# A minibinder on the strand edge of an SCP domain

The binder covers an exposed β-strand edge, and the aromatic and polar side chains around it, on an SCP domain-containing protein from Cyanobacteriota. It has 64 residues, with two helices and two strands.

Target sequence: MMFRSVDQLNQFLQSQQSSFGRRFSPQLNVGTQPNVLPVQPQSSSPAPLAVAPQPAPVQAAPNPAFGTFEQQVFDLTNQQRIQQGLLPLSLNLSLNDVAEKHSQDMATQNYFSHQGLDGSQPWDRMRVQGYSYSRAAENIAFGQPTPQDVVTAWMNSPGHRQNILDPNLKEIGVGYYNGYWTQDFGTAMQLA

Starting binder: MTLEELEPEARRQFEEFDREFQNSPEYKEFRRRRGGRRFYMIGSILFTSDGRYYFNYVFYDRDI

Predicted starting complex, target first:
């Protein structure tokens, strides 16, 4: 089965109809028009808030695999889950590696997709990193200047919100590189 | 249906959708501009061992 639930089928059919977001999921139609949101004419202010909060030590070294922005996305994601009565996600190093490498790949190769240029899907990249999943999800974003902006944008998009608030996901990895944000979620497979 | 039986089908369908996304006017404009600060995009995907999956992308021009 594709075995699609009615909801899954509707989401799939809407994702197949056109180029994106503004018109294609029941959830996307509700939250997919940020350009018409009545309270956000300046949420994308040109203020240069992308400056790292610790500039002195960071400029001498490459960004670590889990930097300040990744930590803030992790914390903000778990705040959203706790507000909904869910258990917080545990940070997983293999998922961090997957998420960081995907953000770096999208940035350095100038593309935006869940699919890597090598044809890999998020679950393929998880498997390569030794993460055996029974459930896997990914959220990606480009252009949001701060952790709060990106988590807010995901939470205002029903499909992305569904990943953050999925009670059956247990672990998360976070990546950030040059304006590209990645959350990789998983639940480890229980081998009998 | 097992995860092994569902993954190839989910992959085929996502690859078709992603190809259509890559050919969209919005994404072509993003590529031509080299991702300047004007564009916001978000995307999501879910895949479960019981064979449920979905994916979407949201694109908007930040100057609007």
């Amino acid at each position: 089965m594709m075995f699609r639930s009615v909801d899954q089928l509707n989401q799939f059919l809407q994702s197949q109809q056109s180029s994106f977001g503004r018109r294609f999921s029941p959830q996307l139609n509700v939250g997919t028009q940020p350009n018409v949101l009545p309270v956000q004419p300046q949420s994308s202010s040109p203020a240069p808030l992308a400056v790292a909060p610790q500039p002195a030590p960071v400029q001498a070294a490459p960004n670590p695999a889990f930097g300040t922005f990744e930590q803030q996305v992790f914390d903000l994601t778990n705040q959203q889950r706790i507000q909904q009565g869910l258990l917080p996600l545990s940070l997983n190093l293999s998922l961090n590696d997957v998420a960081e490498k995907h953000s770096q790949d999208m940035a350095t190769q100038n593309y935006f997709s869940h699919q890597g240029l090598d044809g890999s899907q998020p679950w393929d990249r998880m498997r390569v990193q030794g993460y055996s999943y029974s459930r896997a999800a990914e959220n990606i974003a480009f252009g949001q200047p701060t952790p709060q902006d990106v988590v807010t944008a995901w939470m205002n998009s029903p499909g992305h919100r569904q990943n953050i608030l999925d009670p059956n996901l247990k672990e998360i990895g976070v990546g950030y590189y040059n304006g590209y944000w990645t959350q990789d979620f998983g639940t480890a497979m229980q081998l009998a | 249906m097992t995860l092994e039986e569902l993954e190839p089908e989910a992959r085929r369908q996502f690859e078709e959708f992603d190809r259509e996304f890559q050919n969209s006017p919005e994404y072509k404009e993003f590529r031509r501009r080299r991702g300047g600060r004007r564009f916001y995009m978000i995307g999501s995907i879910l895949f479960t061992s019981d064979g449920r999956y979905y994916f979407n992308y949201v694109f908007y021009d930040r100057d609007i």

The binder's first strand pairs with the target backbone at A136, E138, I140 and F142, while its helices lie against target F112 to Q115 and reach D124 and R127.

All structures and binding changes here come from prediction, not laboratory measurement. Each mutant is made from, and compared with, the template, meaning the best design so far. Swaps are always in the binder.

## The first helix and its neighboring strand

F14->L + I45->E decreases predicted affinity. In the template, F14 rests on target H114, Q115 and Q121, and I45 on target H114, W123 and E138. The mutant cannot be placed reliably. A carboxylate beside target E138 is plausibly unfavorable, although the lost ring may also matter.

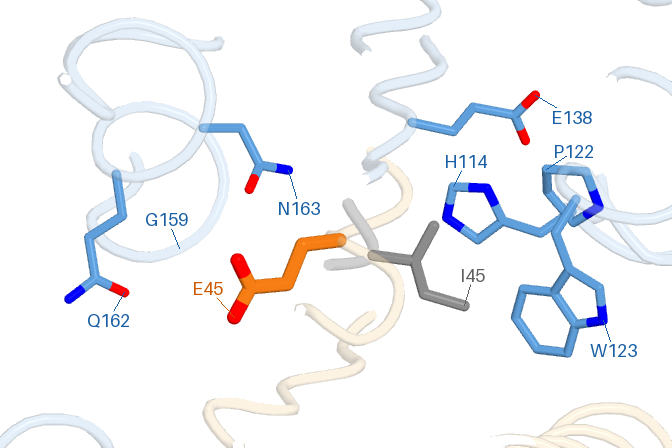
I45->E near target H114, W123 and E138, with the old side chain gray, the new one orange and target residues blue. Throughout, dashed lines are the polar contacts of just the one model drawn; the discussion ignores those that don't recur across predictions.

D18->E + I64->L is predicted to be tolerated, without displacing the template. The longer acid keeps the hydrogen bond to target S113 and also reaches Q115. Position 64 makes no lasting contact in either form.

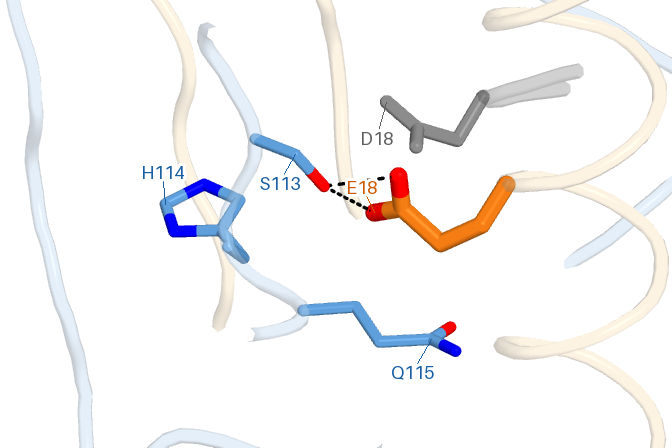
D18->E beside target S113, H114 and Q115.

With I45->F, predicted binding is stronger, and this mutant becomes the template. The ring retains isoleucine's contacts and backbone hydrogen bonds while adding target P122 and A137. The binder shifts, bringing its R11 against target W123. Phenylalanine probably fills this partly aromatic hollow more completely.

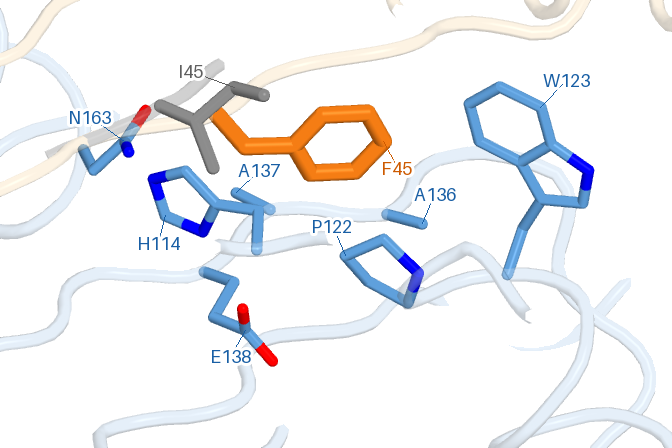
I45->F among target H114, P122, W123, A137 and E138.

## The strands and their flanks

V58->S comes out behind in the prediction. Valine, on the second strand, leans on target R23, whereas serine finds no regular partner. As the binder moves, its F17 gains target R22 and its I42 loses target A153. A small hydroxyl side chain may cover arginine's hydrocarbon stem poorly.

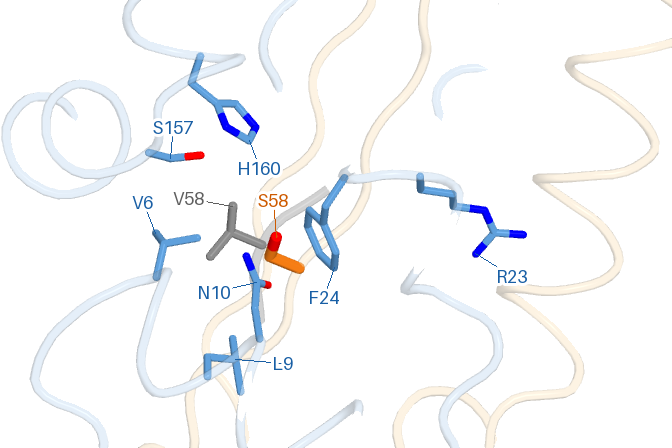
V58->S with target R23 and F24 among the surrounding residues.

E20->W + F47->W is expected to give a weaker binder. On the first helix, position 20 exchanges target M2 for F3, L9 and F12. On the first strand, W47 meets target W123 and Y133 just as phenylalanine does, but the binder resettles and its E7 loses a hydrogen bond to target Y133. Either bulky ring could be responsible.

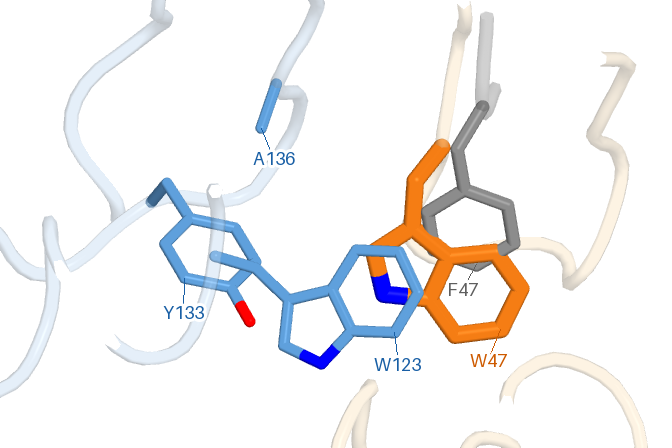
F47->W beside target W123, Y133 and A136.

S24->N + G43->A is predicted to be damaging. Loop position 24 loses touch with target F24. In the first strand, A43 keeps the backbone pairing and adds packing against target F112, H114 and I140, but binder R11, F30 and I42 each lose a contact. The methyl may crowd a closely fitted strand, though its effect is not isolated.

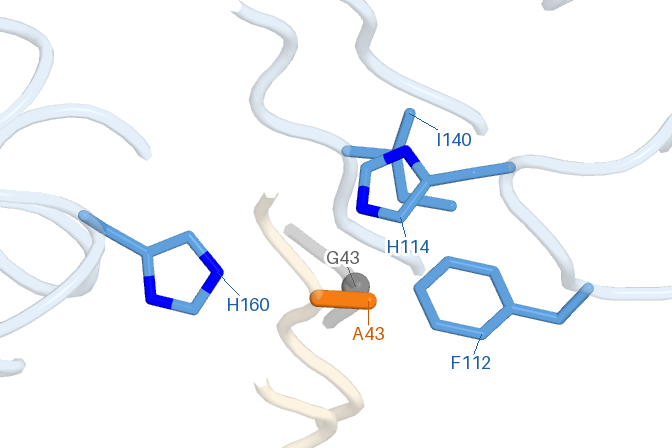
G43->A among target F112, H114, I140 and H160.

## Around target F112 and the binder's loops

Predicted affinity falls steeply with F21->M + M41->K. Both original residues, one helical and one on the first strand, touch target F112, and binder F21 also meets target F24. No dependable bound arrangement emerges for the mutant. Burying a charge in this oily cluster is a likely cost, perhaps compounded by removing a ring.

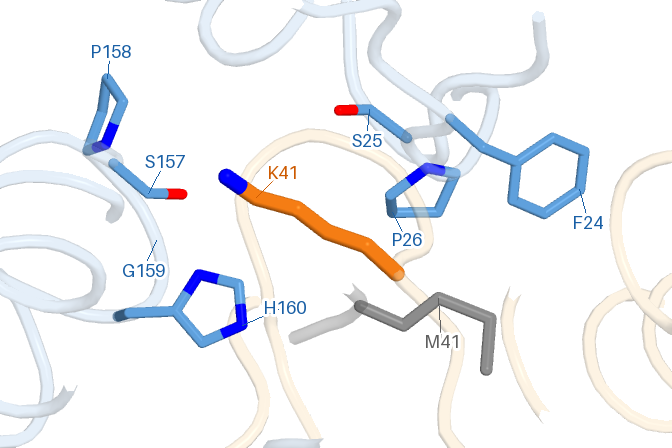
M41->K, with the mutant overlaid on the template's pose, near target F24, P26 and H160.

For E20->N + Y60->D, predicted binding is weaker. E20 touches target M2, while loop residue Y60 lies on target F20 and R23 and hydrogen-bonds to the latter. Neither replacement holds a contact in the shifted complex, suggesting that these shorter polar groups cannot cover the same surface.

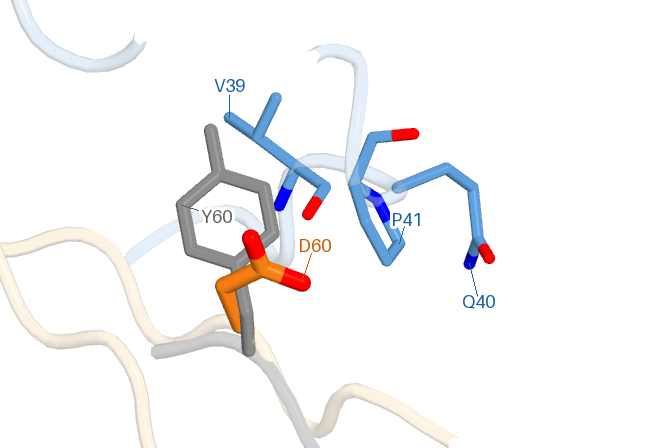
Y60->D, with the template overlaid on the mutant's pose, near target V39, Q40 and P41.

F30->L lowers predicted affinity. From the second helix, phenylalanine spans target F112 and F142; leucine holds neither. The binder moves, and its F21 and Y27 also lose interactions with target F112. The ring seems to support a whole cluster in a way that hydrophobicity alone does not.

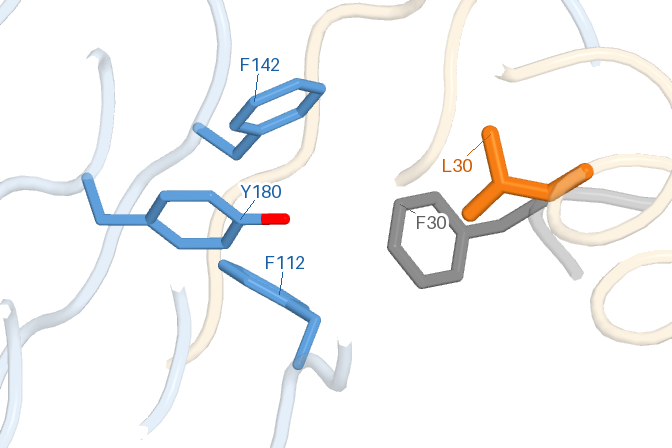
F30->L near target F112, F142 and Y180.

## Along the strand edge

R34->Y + L46->K falls behind in the prediction. Loop position 34 gives up a glancing contact with target N110. Where L46 only brushes the surface, K46 forms a salt bridge to target D166 but also approaches the positive target R135. Binder F21, Y27 and F30 all lose interactions with target F112, which may outweigh the new ion pair.

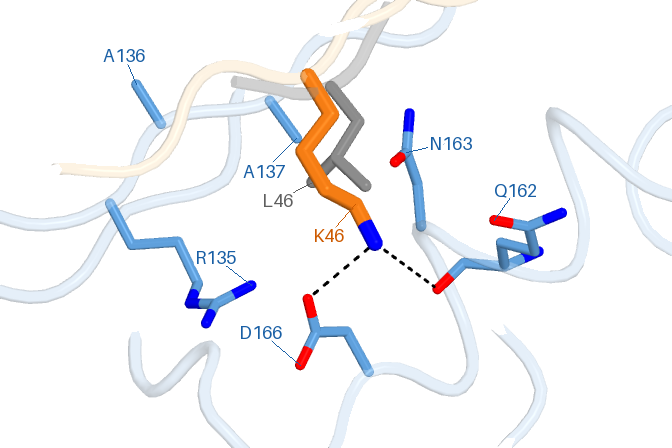
L46->K among target R135, Q162, N163 and D166.

Y40->F + Y54->R greatly increases predicted affinity, and both swaps enter the template. In its loop, F40 keeps target G143 but drops Q144. On the second strand, tyrosine's packing against target P34 and G159 gives way to arginine's contact with target Q162 and hydrogen bonds to N163 and the G159 backbone. Binder A10 and L46 also gain packing. Arginine's reach and donor groups plausibly suit this polar patch, but neither swap is tested alone.

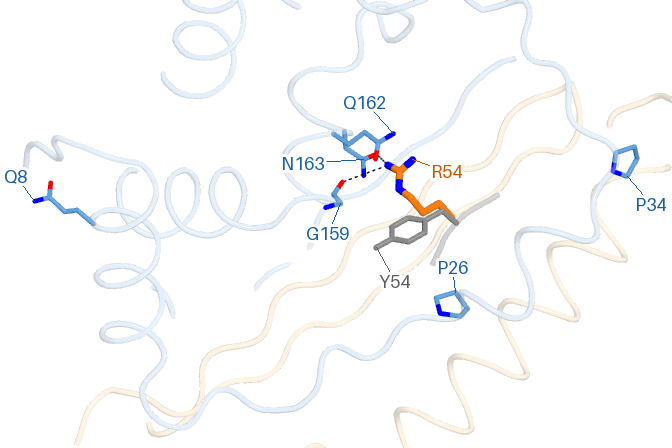
Y54->R near target P34, G159, Q162 and N163.

S44->D + T48->S is expected to make a much weaker binder. These first-strand residues originally touch target H160 and R135, respectively, and the mutant's position is uncertain. Aspartate may be hard to shield from water so close to the paired backbones, and threonine's methyl may also be missed.

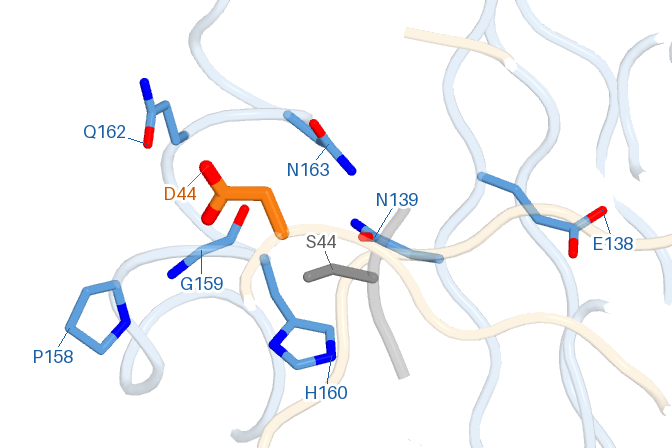
S44->D, with the mutant superposed on the template's pose, near target E138, N139 and H160.

## The helices and the adjoining loop

P8->E + E29->A is predicted to be advantageous and is carried forward. Neither helical position has a persistent target contact before or after, so direct interactions do not explain the gain. In the adjusted complex, binder E15 reaches target Q115 and binder R33 meets target N110 and F142, while binder L3 leaves target Y133. More favorable helix formation is one possible cause.

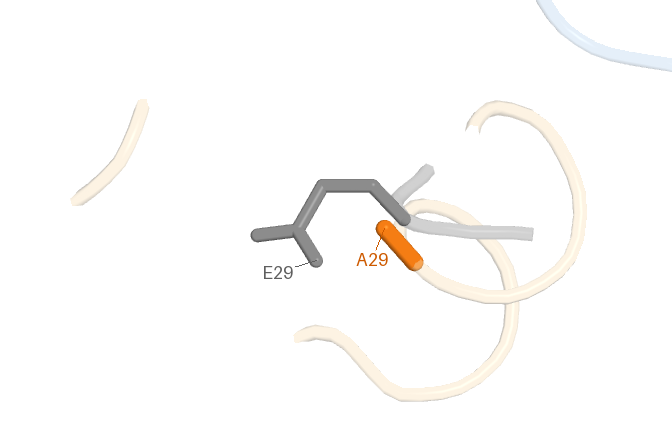
E29->A, with no target residue close enough to be shown.

Predicted binding is far weaker with F21->N + F39->N. F21 lies against target F24 and F112, and loop residue F39 against target F142. The asparagines keep none of this, and binder R31 and R33 lose their hydrogen bonds to target N110. Small amides are presumably poor partners for these aromatic faces.

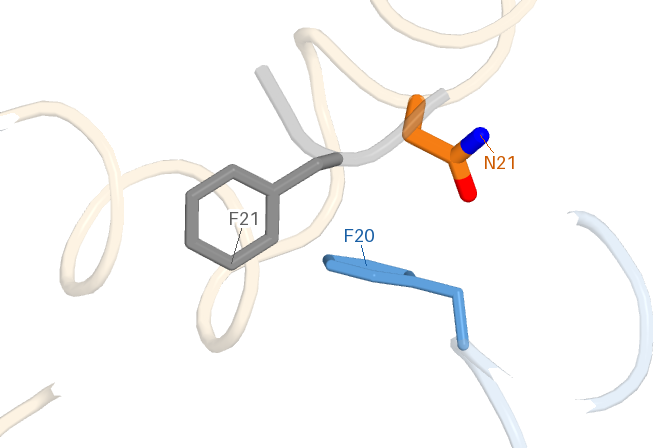
F21->N, with the template superposed on the mutant's pose, near target F20.

## The rings beside target H114

E26->N + F45->Y leaves predicted affinity about level, and the template stands. On the second helix, position 26 loses its salt bridge to target R22. Y45 occupies phenylalanine's hollow and adds hydrogen bonds to target Q121 and W123, while binder A10 and F17 lose packing. Gains and losses may cancel, or each may be small.

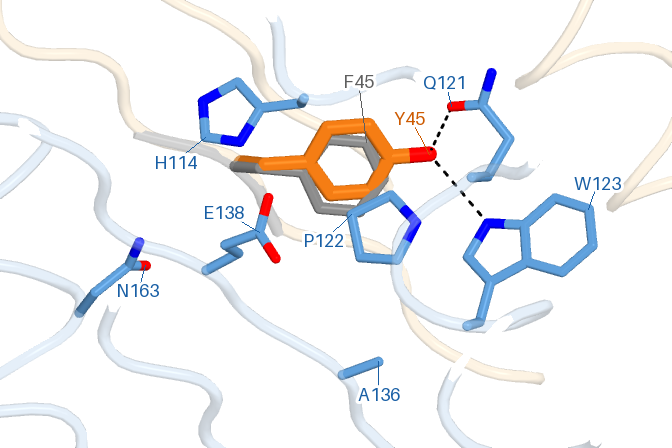
F45->Y among target H114, Q121, P122 and W123.

Y57->F is tolerated in the prediction, though not adopted. This second-strand ring still contacts target F24, F112, S113 and H114, and its backbone still pairs with target F24. The hydrogen bonds to target S113 and H114 disappear, suggesting that the hydroxyl contributes little overall.

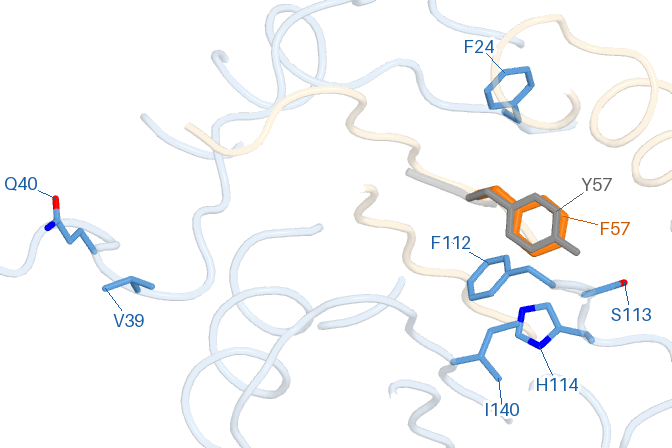
Y57->F among target F24, F112, S113 and H114.

## The interface as a whole

The best design carries P8->E + E29->A + Y40->F + I45->F + Y54->R, and its predicted binding is far stronger than the starting binder's.

Final binder: MTLEELEEEARRQFEEFDREFQNSPEYKAFRRRRGGRRFFMIGSFLFTSDGRYRFNYVFYDRDI

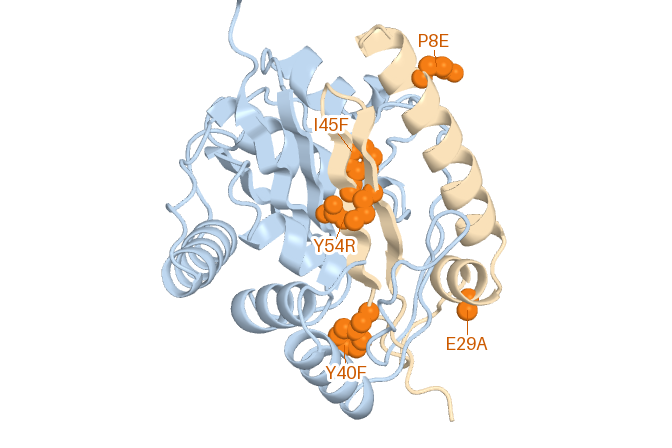
The final complex, with the target pale blue, the binder pale orange and side chains that differ from the start as orange spheres.

The predictions favor a binder strand paired along target A136 to F142, with an aromatic ring at binder position 45 beside target H114 and W123. Around target F112 and F142, they favor a hydrophobic cluster of binder F21, F30, F39 and M41, with the clearest evidence for F30. On the second strand, valine is preferred to serine at 58, and either tyrosine or phenylalanine serves at 57. Binder F40 with R54, and E8 with A29, are favored as pairs.

The same predictions argue against shrinking the cluster's rings or making them polar. With less certainty, because the swaps come paired, they also disfavor charges at binder positions 41 and 44 to 46, extra bulk at G43 or F47, and aspartate in place of Y60.